Biochemist: The target is a DUF465 domain-containing protein from an Acidobacteriota bacterium, with this sequence: MELADPEIRNILLDESDEFLGLVRQHAGFECRLEELAKMPAPTEEEWIEEIQLKKHKLVLKDQMATLIRDYRREKLAVTH

The starting binder is an antibody Fv: VH: EVKLVESGGDLVKPGGSLKLSCAASGFTFSSDTMSWVRQTPDKRLEWVATISKTGNEKYYPDSVKGRFTISRDNAKNTLYLQIDSLKSEDTAIYFCARDKLDDPNGYWGQGTSVTVSS VL: DIVMTQSPATLSVTPGDRVSLSCRASQTISFLVHWYQQKSHESPRLLIKFASTSLSGIPSRFSGSGSGSDFTLSINSVEPEDVGVYYCQNVFTDILTFGGGTKLEIK

Co-folded model of the target and the binder:
């Protein structure tokens, strides 16, 4: 996972059920994509599934990045 | 200081029942997902139940499903495990555990010993 | 259920040795693994969370690595107090299975 601010990522893994859920969903899509990549002759349905999983992974990555940015914003607001 | 204290372990006969308790202090109990983990005499660790912070979601492995019931009372800061239809393989030390991972020494209680023997 | 397989079952070492403890998952689980240490007559203690993140207060000689299905706990210079059993735990789902443990002992 290639998210900015690994310190905040680690805090959210401990403190946010939503963030952990997103990480687990992203990992589940990674697992399914690895299975699909091992198939020697994928069906049309499996090829479509692969494309949709890659799209959904990006959505999850964006959601995780948003939570990281929101956390950073909250901490900066406290220091001002 | 986070503190988890298990109680209710006993010697019981196969087919019996037991209710374990875990008293929690030093953190906001109602904000944490909680679990029970047991250690069998051969030193293997087995997760046996998890309960969400509100008590609405409960999870069990197949080996105990239908026999074990996790519950919590957030007003009393207490976690429970009801163990029914006890079998010899349920003999273990039962630990109460927090799912928040902020203290290496406060994650687990000291355990309570359950022995199932005729 | 995801099976976590630890090897070796027992590891006998001399103080100062660099050691590696292996944990393998039956499917890919990303970095969603924890490592615990249990010393004689104690409750397990969390060492490493999420494959590689050390908890505060854990000696720097402990480190974790790996992603996917192969994970390693490393101790870069074993101390006598490190004797105990080390467990990995799958946290990929809410079904939180443990490995069978690796016993670390001093020759």
């Amino acid at each position: 996972m290639e998210l900015a601010d690994p310190e905040i990522r680690n805090i959210l893994l401990d403190e946010s059920d939503e963030f952990l859920g997103l990480v687990r969903q992203h990992a589940g899509f990674e697992c399914r994509l690895e299975e699909l990549a091992k198939m020697p002759a994928p069906t049309e349905e499996e090829w479509i599934e692969e494309i949709q999983l890659k799209k959904h992974k990006l959505v999850l990555k964006d959601q995780m990045a948003t939570l990281i940015r929101d956390y950073r914003r909250e901490k900066l607001a406290v220091t001002h | 200081e986070v503190k988890l204290v298990e109680s209710g372990g006993d010697l019981v006969k196969p087919g019996g029942s037991l209710k374990l308790s875990c008293a929690a202090s030093g953190f906001t109990f109602s904000s944490d997902t909680m679990s029970w983990v047991r250690q069998t005499p051969d030193k293997r660790l087995e997760w046996v139940a998890t309960i969400s912070k509100t008590g609405n979601e409960k999870y069990y492995p197949d080996s105990v499903k239908g026999r074990f019931t996790i519950s919590r009372d957030n007003a009393k800061n207490t976690l429970y495990l009801q163990i029914d239809s006890l079998k010899s393989e349920d003999t273990a030390i039962y630990f109460c555990a927090r799912d928040k991972l902020d203290d290496p020494n406060g994650y687990w209680g000291q355990g309570t010993s359950v022995t199932v023997s005729s | 259920d995801i099976v976590m397989t630890q090897s070796p079952a027992t590891l006998s070492v001399t103080p100062g040795d660099r050691v590696s403890l292996s944990c393998r998952a039956s499917q890919t689980i990303s970095f969603l693994v924890h490592w615990y240490q249990q010393k004689s007559h104690e409750s397990p203690r969390l060492l490493i969370k999420f494959a590689s993140t050390s908890l505060s207060g854990i000696p720097s000689r402990f480190s974790g690595s790996g992603s996917g299905s192969d994970f390693t706990l490393s101790i870069n210079s074993v101390e006598p107090e490190d004797v105990g059993v080390y467990y990995c735990q799958n946290v990929f789902t809410d079904i939180l299975t443990f490995g069978g443990g690796t016993k670390l002992e001093i020759k």

Where on the target does it sit?

Structural biologist: On a helical stretch from R9 to E34, which mixes charged and nonpolar side chains. Everything I say about structure and binding comes from computed predictions, with nothing measured. Numbering is sequential along each chain and follows no antibody scheme. Each variant is built on the baseline, meaning the best design so far, and compared with it.

Biochemist: VL F31, in CDR-L1, rests against target L13 and V23. What does F31H do?

Structural biologist: Predicted affinity decreases, so the starting design remains the baseline. The antibody can no longer be placed on the target with confidence, which leaves no new contacts to interpret. Histidine is smaller and more polar than phenylalanine, and probably suits this hydrophobic patch less well.

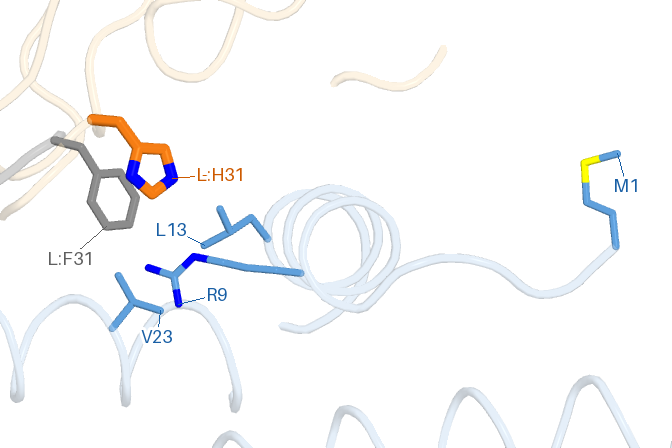
VL F31H, with the old side chain in gray, the new one in orange, and target residues including R9, L13 and V23 in blue. Only one of the repeated predictions is pictured each time, with dashes for its possible hydrogen bonds; the discussion ignores those that don't recur across predictions.

Biochemist: In the same loop, VL T28 lies against target C31 and E34. What about T28F?

Structural biologist: The calculation favors it, and it becomes the baseline. The ring keeps both contacts and also reaches target A27 and E30. The gain likely comes from covering more of the helix, where even glutamates offer nonpolar carbon along their side chains.

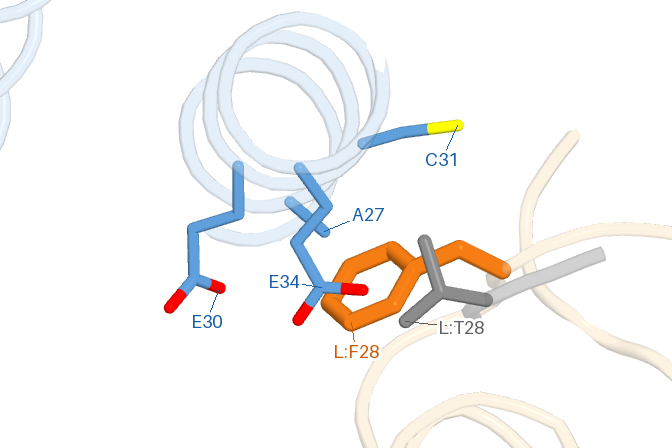
VL T28F with target A27, E30, C31 and E34.

Biochemist: VL V91, in CDR-L3, hydrogen bonds through its backbone to target R24. How does V91K fare?

Structural biologist: It is predicted to improve binding and is carried forward. The backbone bond persists, but the lysine puts a positive charge near target R24, which would ordinarily be a cost. The contacts don't explain this gain.

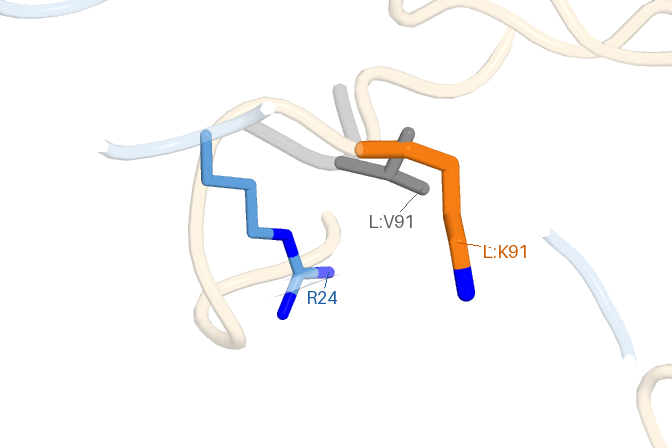
VL V91K with target R24.

Biochemist: VL T93 also offers a backbone hydrogen bond to target R24. What happens with T93Q?

Structural biologist: Predicted affinity decreases sharply, and threonine stays. No reliable arrangement of the complex emerges. Although the bond belongs to the backbone, the short, branched threonine may help hold the loop in the shape that presents it.

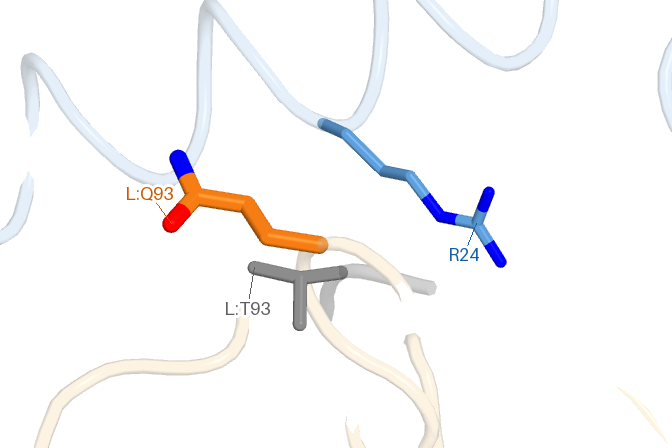
VL T93Q with target R24.

Biochemist: VL A51, in CDR-L2, has no consistent contact with the target. And A51K?

Structural biologist: That substitution is disfavored by the calculation and is dropped. The lysine finds no regular partner on the target either, so the contacts leave the loss unexplained.

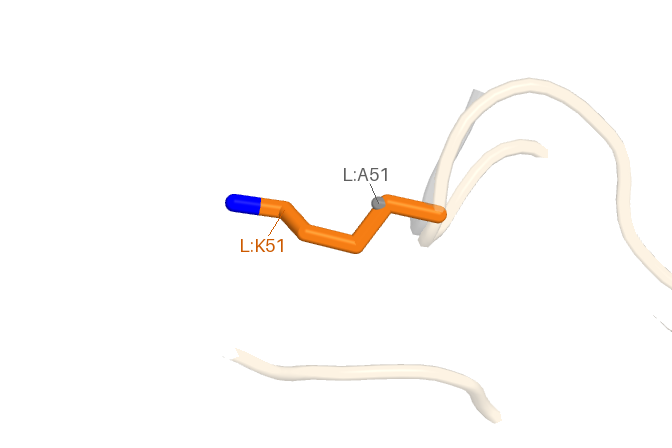
VL A51K, with no target residue near enough to be drawn.

Biochemist: VH K53, in CDR-H2, forms a salt bridge with target D17. What does K53R give?

Structural biologist: A decrease in predicted affinity, so the baseline keeps lysine. Arginine retains the salt bridge and adds a hydrogen bond to the backbone of target E15. Those contacts don't account for the result, and they show that an extra bond need not make a better design.

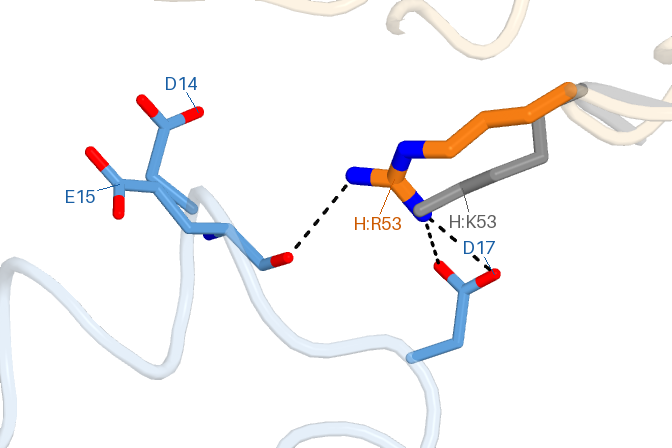
VH K53R with target D14, E15 and D17.

Biochemist: In CDR-H3, neither VH D99 nor VH D102 contacts the target consistently. How does D99R + D102S compare?

Structural biologist: Predicted affinity increases, and both substitutions join the baseline. VH R99 forms a salt bridge with target D17 and lies against L20, while VH S102 makes no lasting contact. The close approach of like charges between VL K91 and target R24 also disappears. The arginine looks useful, but removing negative charge from a binder facing target D14, E15 and D17 could help too. Since the substitutions come together, neither can take the credit alone.

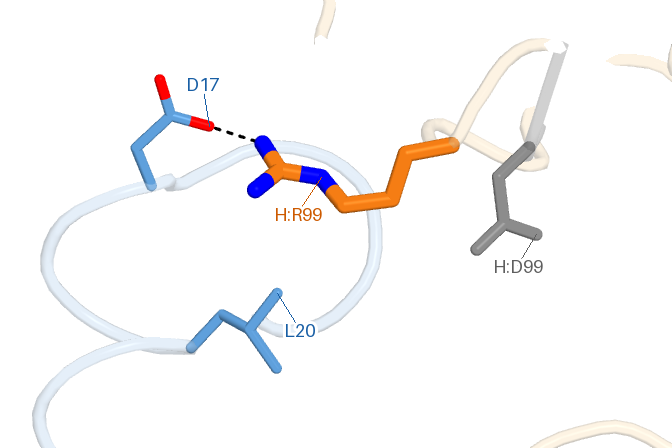
VH D99R with target D17 and L20.

Biochemist: In this baseline, VL T53 in CDR-L2 hydrogen bonds to target N10. What about T53I?

Structural biologist: It is favored by the calculation, so isoleucine is kept. The hydrogen bond gives way to packing against the same asparagine. An exposed hydrogen bond competes with water and is often worth little, so a larger nonpolar contact may be the better trade here.

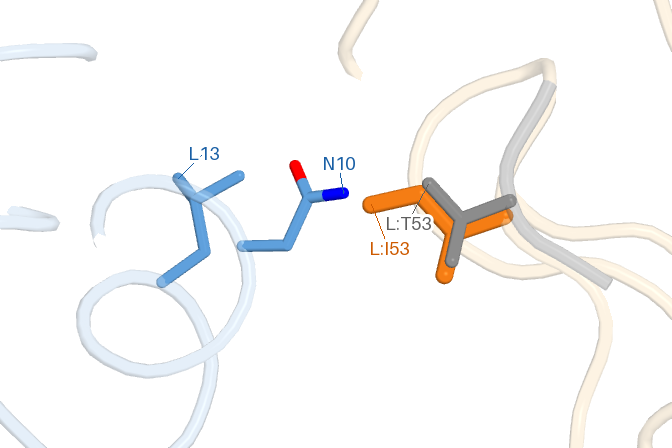
VL T53I with target N10 and L13.

Biochemist: VL F92, in CDR-L3, covers target A27 and G28. What is the effect of F92V?

Structural biologist: It is predicted to impair binding and is set aside. Valine loses that packing, though its backbone hydrogen bonds to target R24. Elsewhere, VL Q27 now meets target C31, and the charge of VL K91 is again close to target R24. Alanine and glycine leave a shallow spot on a helix, which a broad ring probably fills better than a short valine.

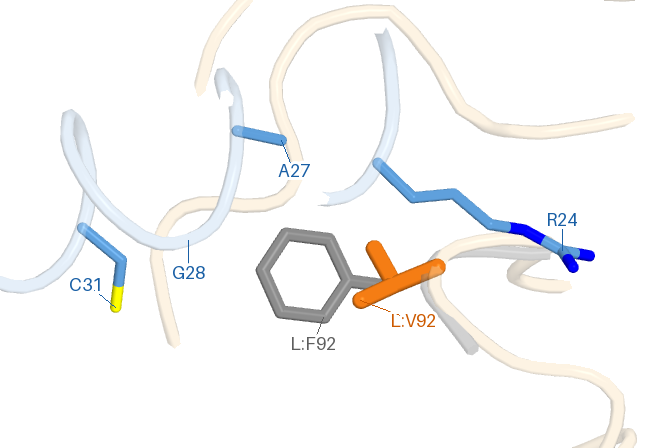
VL F92V with target R24, A27, G28 and C31.

Biochemist: VH S31, in CDR-H1, only grazes target D17. What comes of S31N?

Structural biologist: Predicted affinity is essentially unchanged, and the baseline keeps serine. Asparagine makes the same marginal contact, as might be expected when one small polar residue replaces another at the rim of an interface.

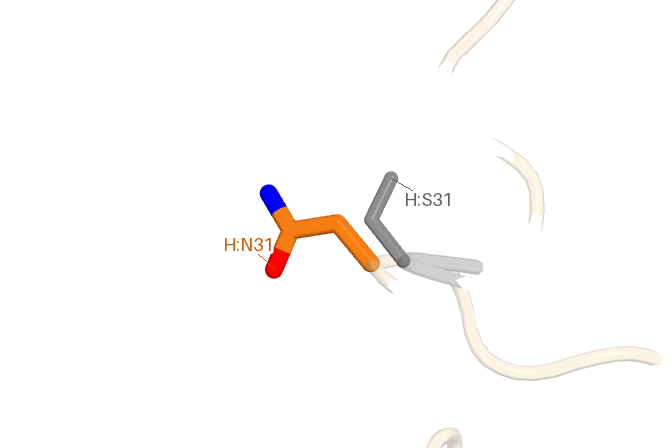
VH S31N, with no target residue close enough to appear.

Biochemist: Back at VL F31, which sits on target L13 and V23, how does F31M do?

Structural biologist: The calculation finds it about level with the baseline, so phenylalanine stays. Methionine keeps the contact with target L13 but loses V23. Its long, flexible, nonpolar side chain may adapt well enough to stand in for the ring.

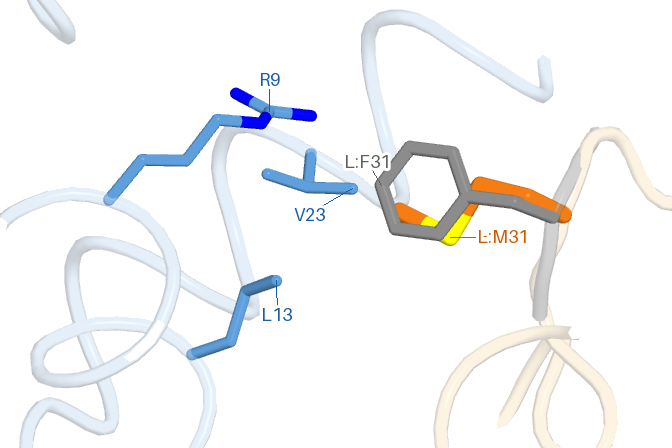
VL F31M with target R9, L13 and V23.

Biochemist: VL D94, in CDR-L3, makes a salt bridge with target R24. What about D94Q?

Structural biologist: Predicted affinity decreases, and aspartate is retained. The neutral glutamine hardly reaches target R24. VH R99 gains hydrogen bonds to the backbone of target L13 and D14, but these apparently do not make up for the lost charge pair.

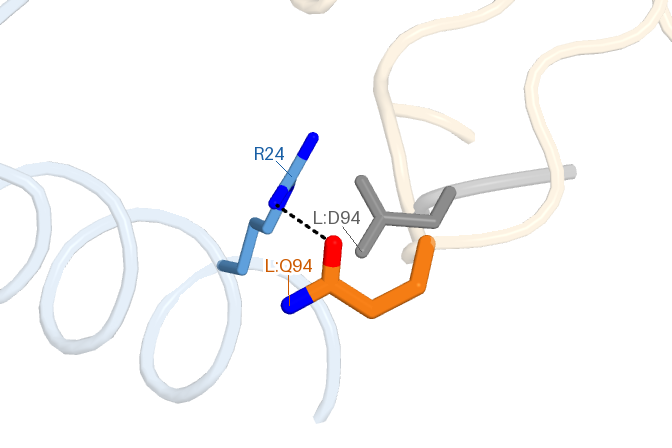
VL D94Q with target R24.

Biochemist: VL F50, in CDR-L2, presses against target L13 and L20, while VH S31 just brushes target D17. What happens with VH S31T + VL F50S?

Structural biologist: The pair is strongly disfavored by the calculation, and neither is kept. VH T31 has no consistent target contact, and VL S50 loses target L20 and scarcely meets L13. Taking a ring off these leucines is the likelier cause, although this variant doesn't separate the two substitutions.

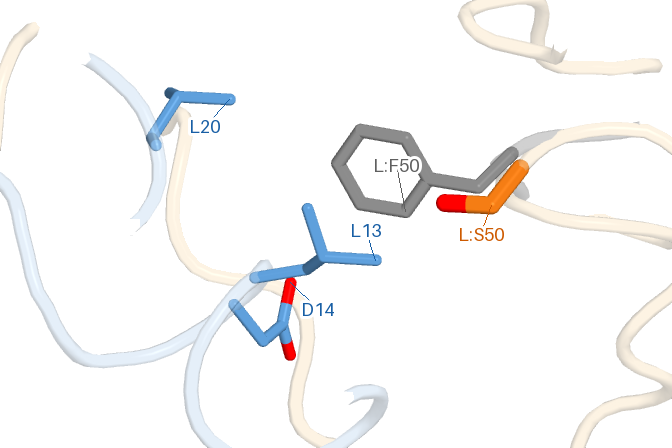
VL F50S with target L13, D14 and L20.

Biochemist: And VL F31L, in place of the ring on target L13 and V23?

Structural biologist: Leucine is predicted to impair binding, so the baseline stands. It holds no steady contact with the target. Taken with histidine and methionine, this suggests that the position needs reach or a suitable shape as well as hydrophobicity, and that the shorter, branched leucine cannot supply it.

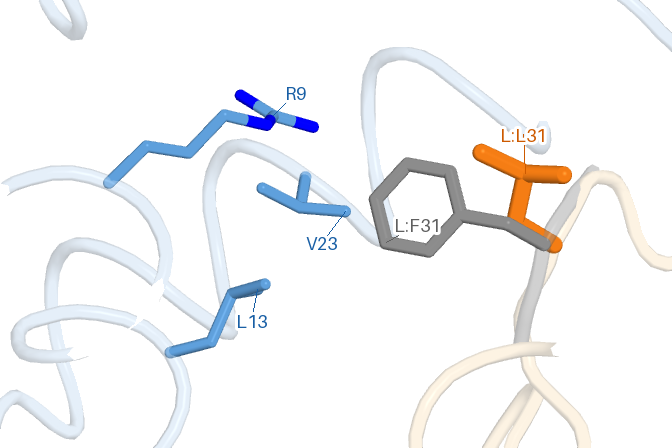
VL F31L with target R9, L13 and V23.

Biochemist: VH K100, in CDR-H3, makes only glancing contact with target D14, E15 and D17. How does K100Y fare?

Structural biologist: The calculation disfavors it, and lysine stays. Tyrosine settles against target D14 and E15, but it brings no positive charge. Attraction to this acidic cluster, which can act without close contact, may be worth more than the added packing.

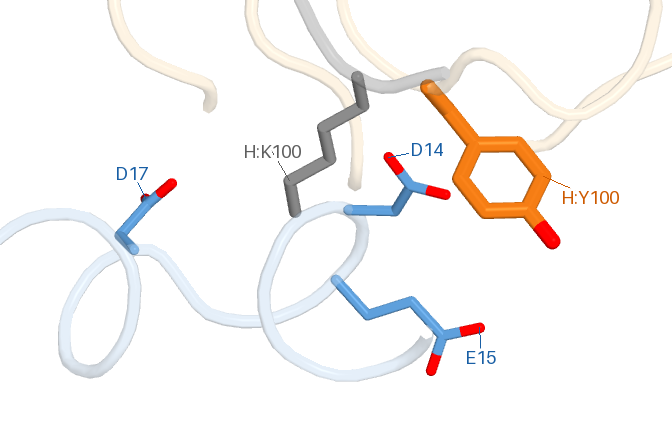
VH K100Y with target D14, E15 and D17.

Biochemist: VL S30, in CDR-L1, touches target A27, and VL F92 lies over target A27 and G28. What does S30M + F92Y do?

Structural biologist: It brings a large decrease in predicted affinity, and both substitutions are discarded. The modelled complex is too uncertain to assign contacts. Enlarging two side chains beside the same alanine could crowd the site, or the tyrosine hydroxyl could lack a partner, but the loss can't be pinned on either substitution.

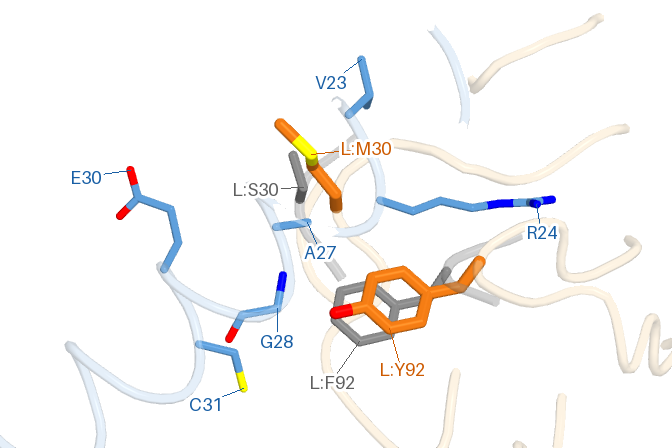
VL S30M + F92Y with target V23, R24, A27, G28, E30 and C31.

Biochemist: With VH K100 at the fringe of target D14, E15 and D17, what about K100A?

Structural biologist: It is predicted to impair binding and is not adopted. Alanine keeps just a faint contact with target D14. Both a large and a small neutral replacement lose ground, which supports the idea that the lysine contributes through its charge.

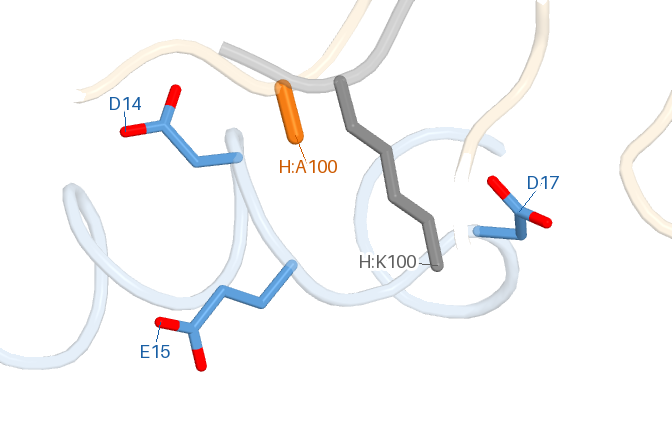
VH K100A with target D14, E15 and D17.

Biochemist: Which design is best overall?

Structural biologist: The one carrying VH D99R + D102S and VL T28F + T53I + V91K. The calculation favors it by a wide margin over the start, although confidence in its predicted interface is only moderate.

Its sequence is: VH: EVKLVESGGDLVKPGGSLKLSCAASGFTFSSDTMSWVRQTPDKRLEWVATISKTGNEKYYPDSVKGRFTISRDNAKNTLYLQIDSLKSEDTAIYFCARRKLSDPNGYWGQGTSVTVSS VL: DIVMTQSPATLSVTPGDRVSLSCRASQFISFLVHWYQQKSHESPRLLIKFASISLSGIPSRFSGSGSGSDFTLSINSVEPEDVGVYYCQNKFTDILTFGGGTKLEIK

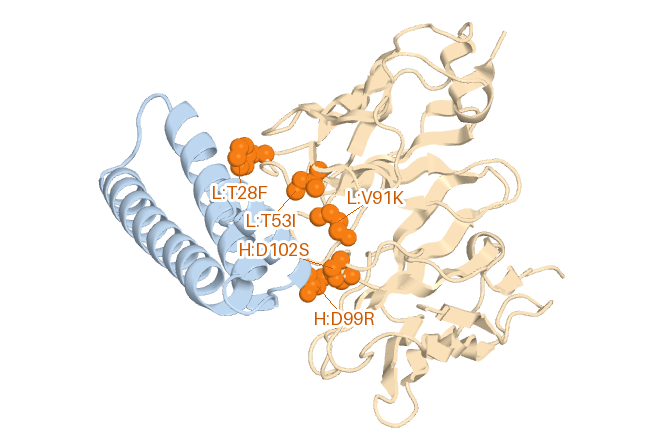
The whole final complex, with the target in pale blue, the binder in pale orange, and side chains that differ from the start as orange spheres.

Biochemist: So what does this target want from a binder?

Structural biologist: The predictions favor nonpolar coverage of the helix by VL. That means phenylalanine at VL 28 over target A27, E30, C31 and E34, at VL 92 over target A27 and G28, and at VL 50 against target L13 and L20. VL 31 takes phenylalanine or methionine against target L13, and isoleucine is preferred to threonine at VL 53, beside target N10.

They also favor matching the charges. Target R24 is met by an aspartate at VL 94 and by the backbone of VL K91 and T93. The acidic cluster of target D14, E15 and D17 is met by positive side chains: VL K49, VH K53, VH K100 and VH R99, the last favored in company with VH S102.

The calculation argues against neutralizing VL D94 or VH K100, shrinking the rings at VL 92 and probably VL 50, placing histidine or leucine at VL 31, and combining VL S30M + F92Y. It also disfavors VH K53R, VL A51K and especially VL T93Q, so a substitution is not necessarily safe because it is conservative or because the old side chain makes no evident contact.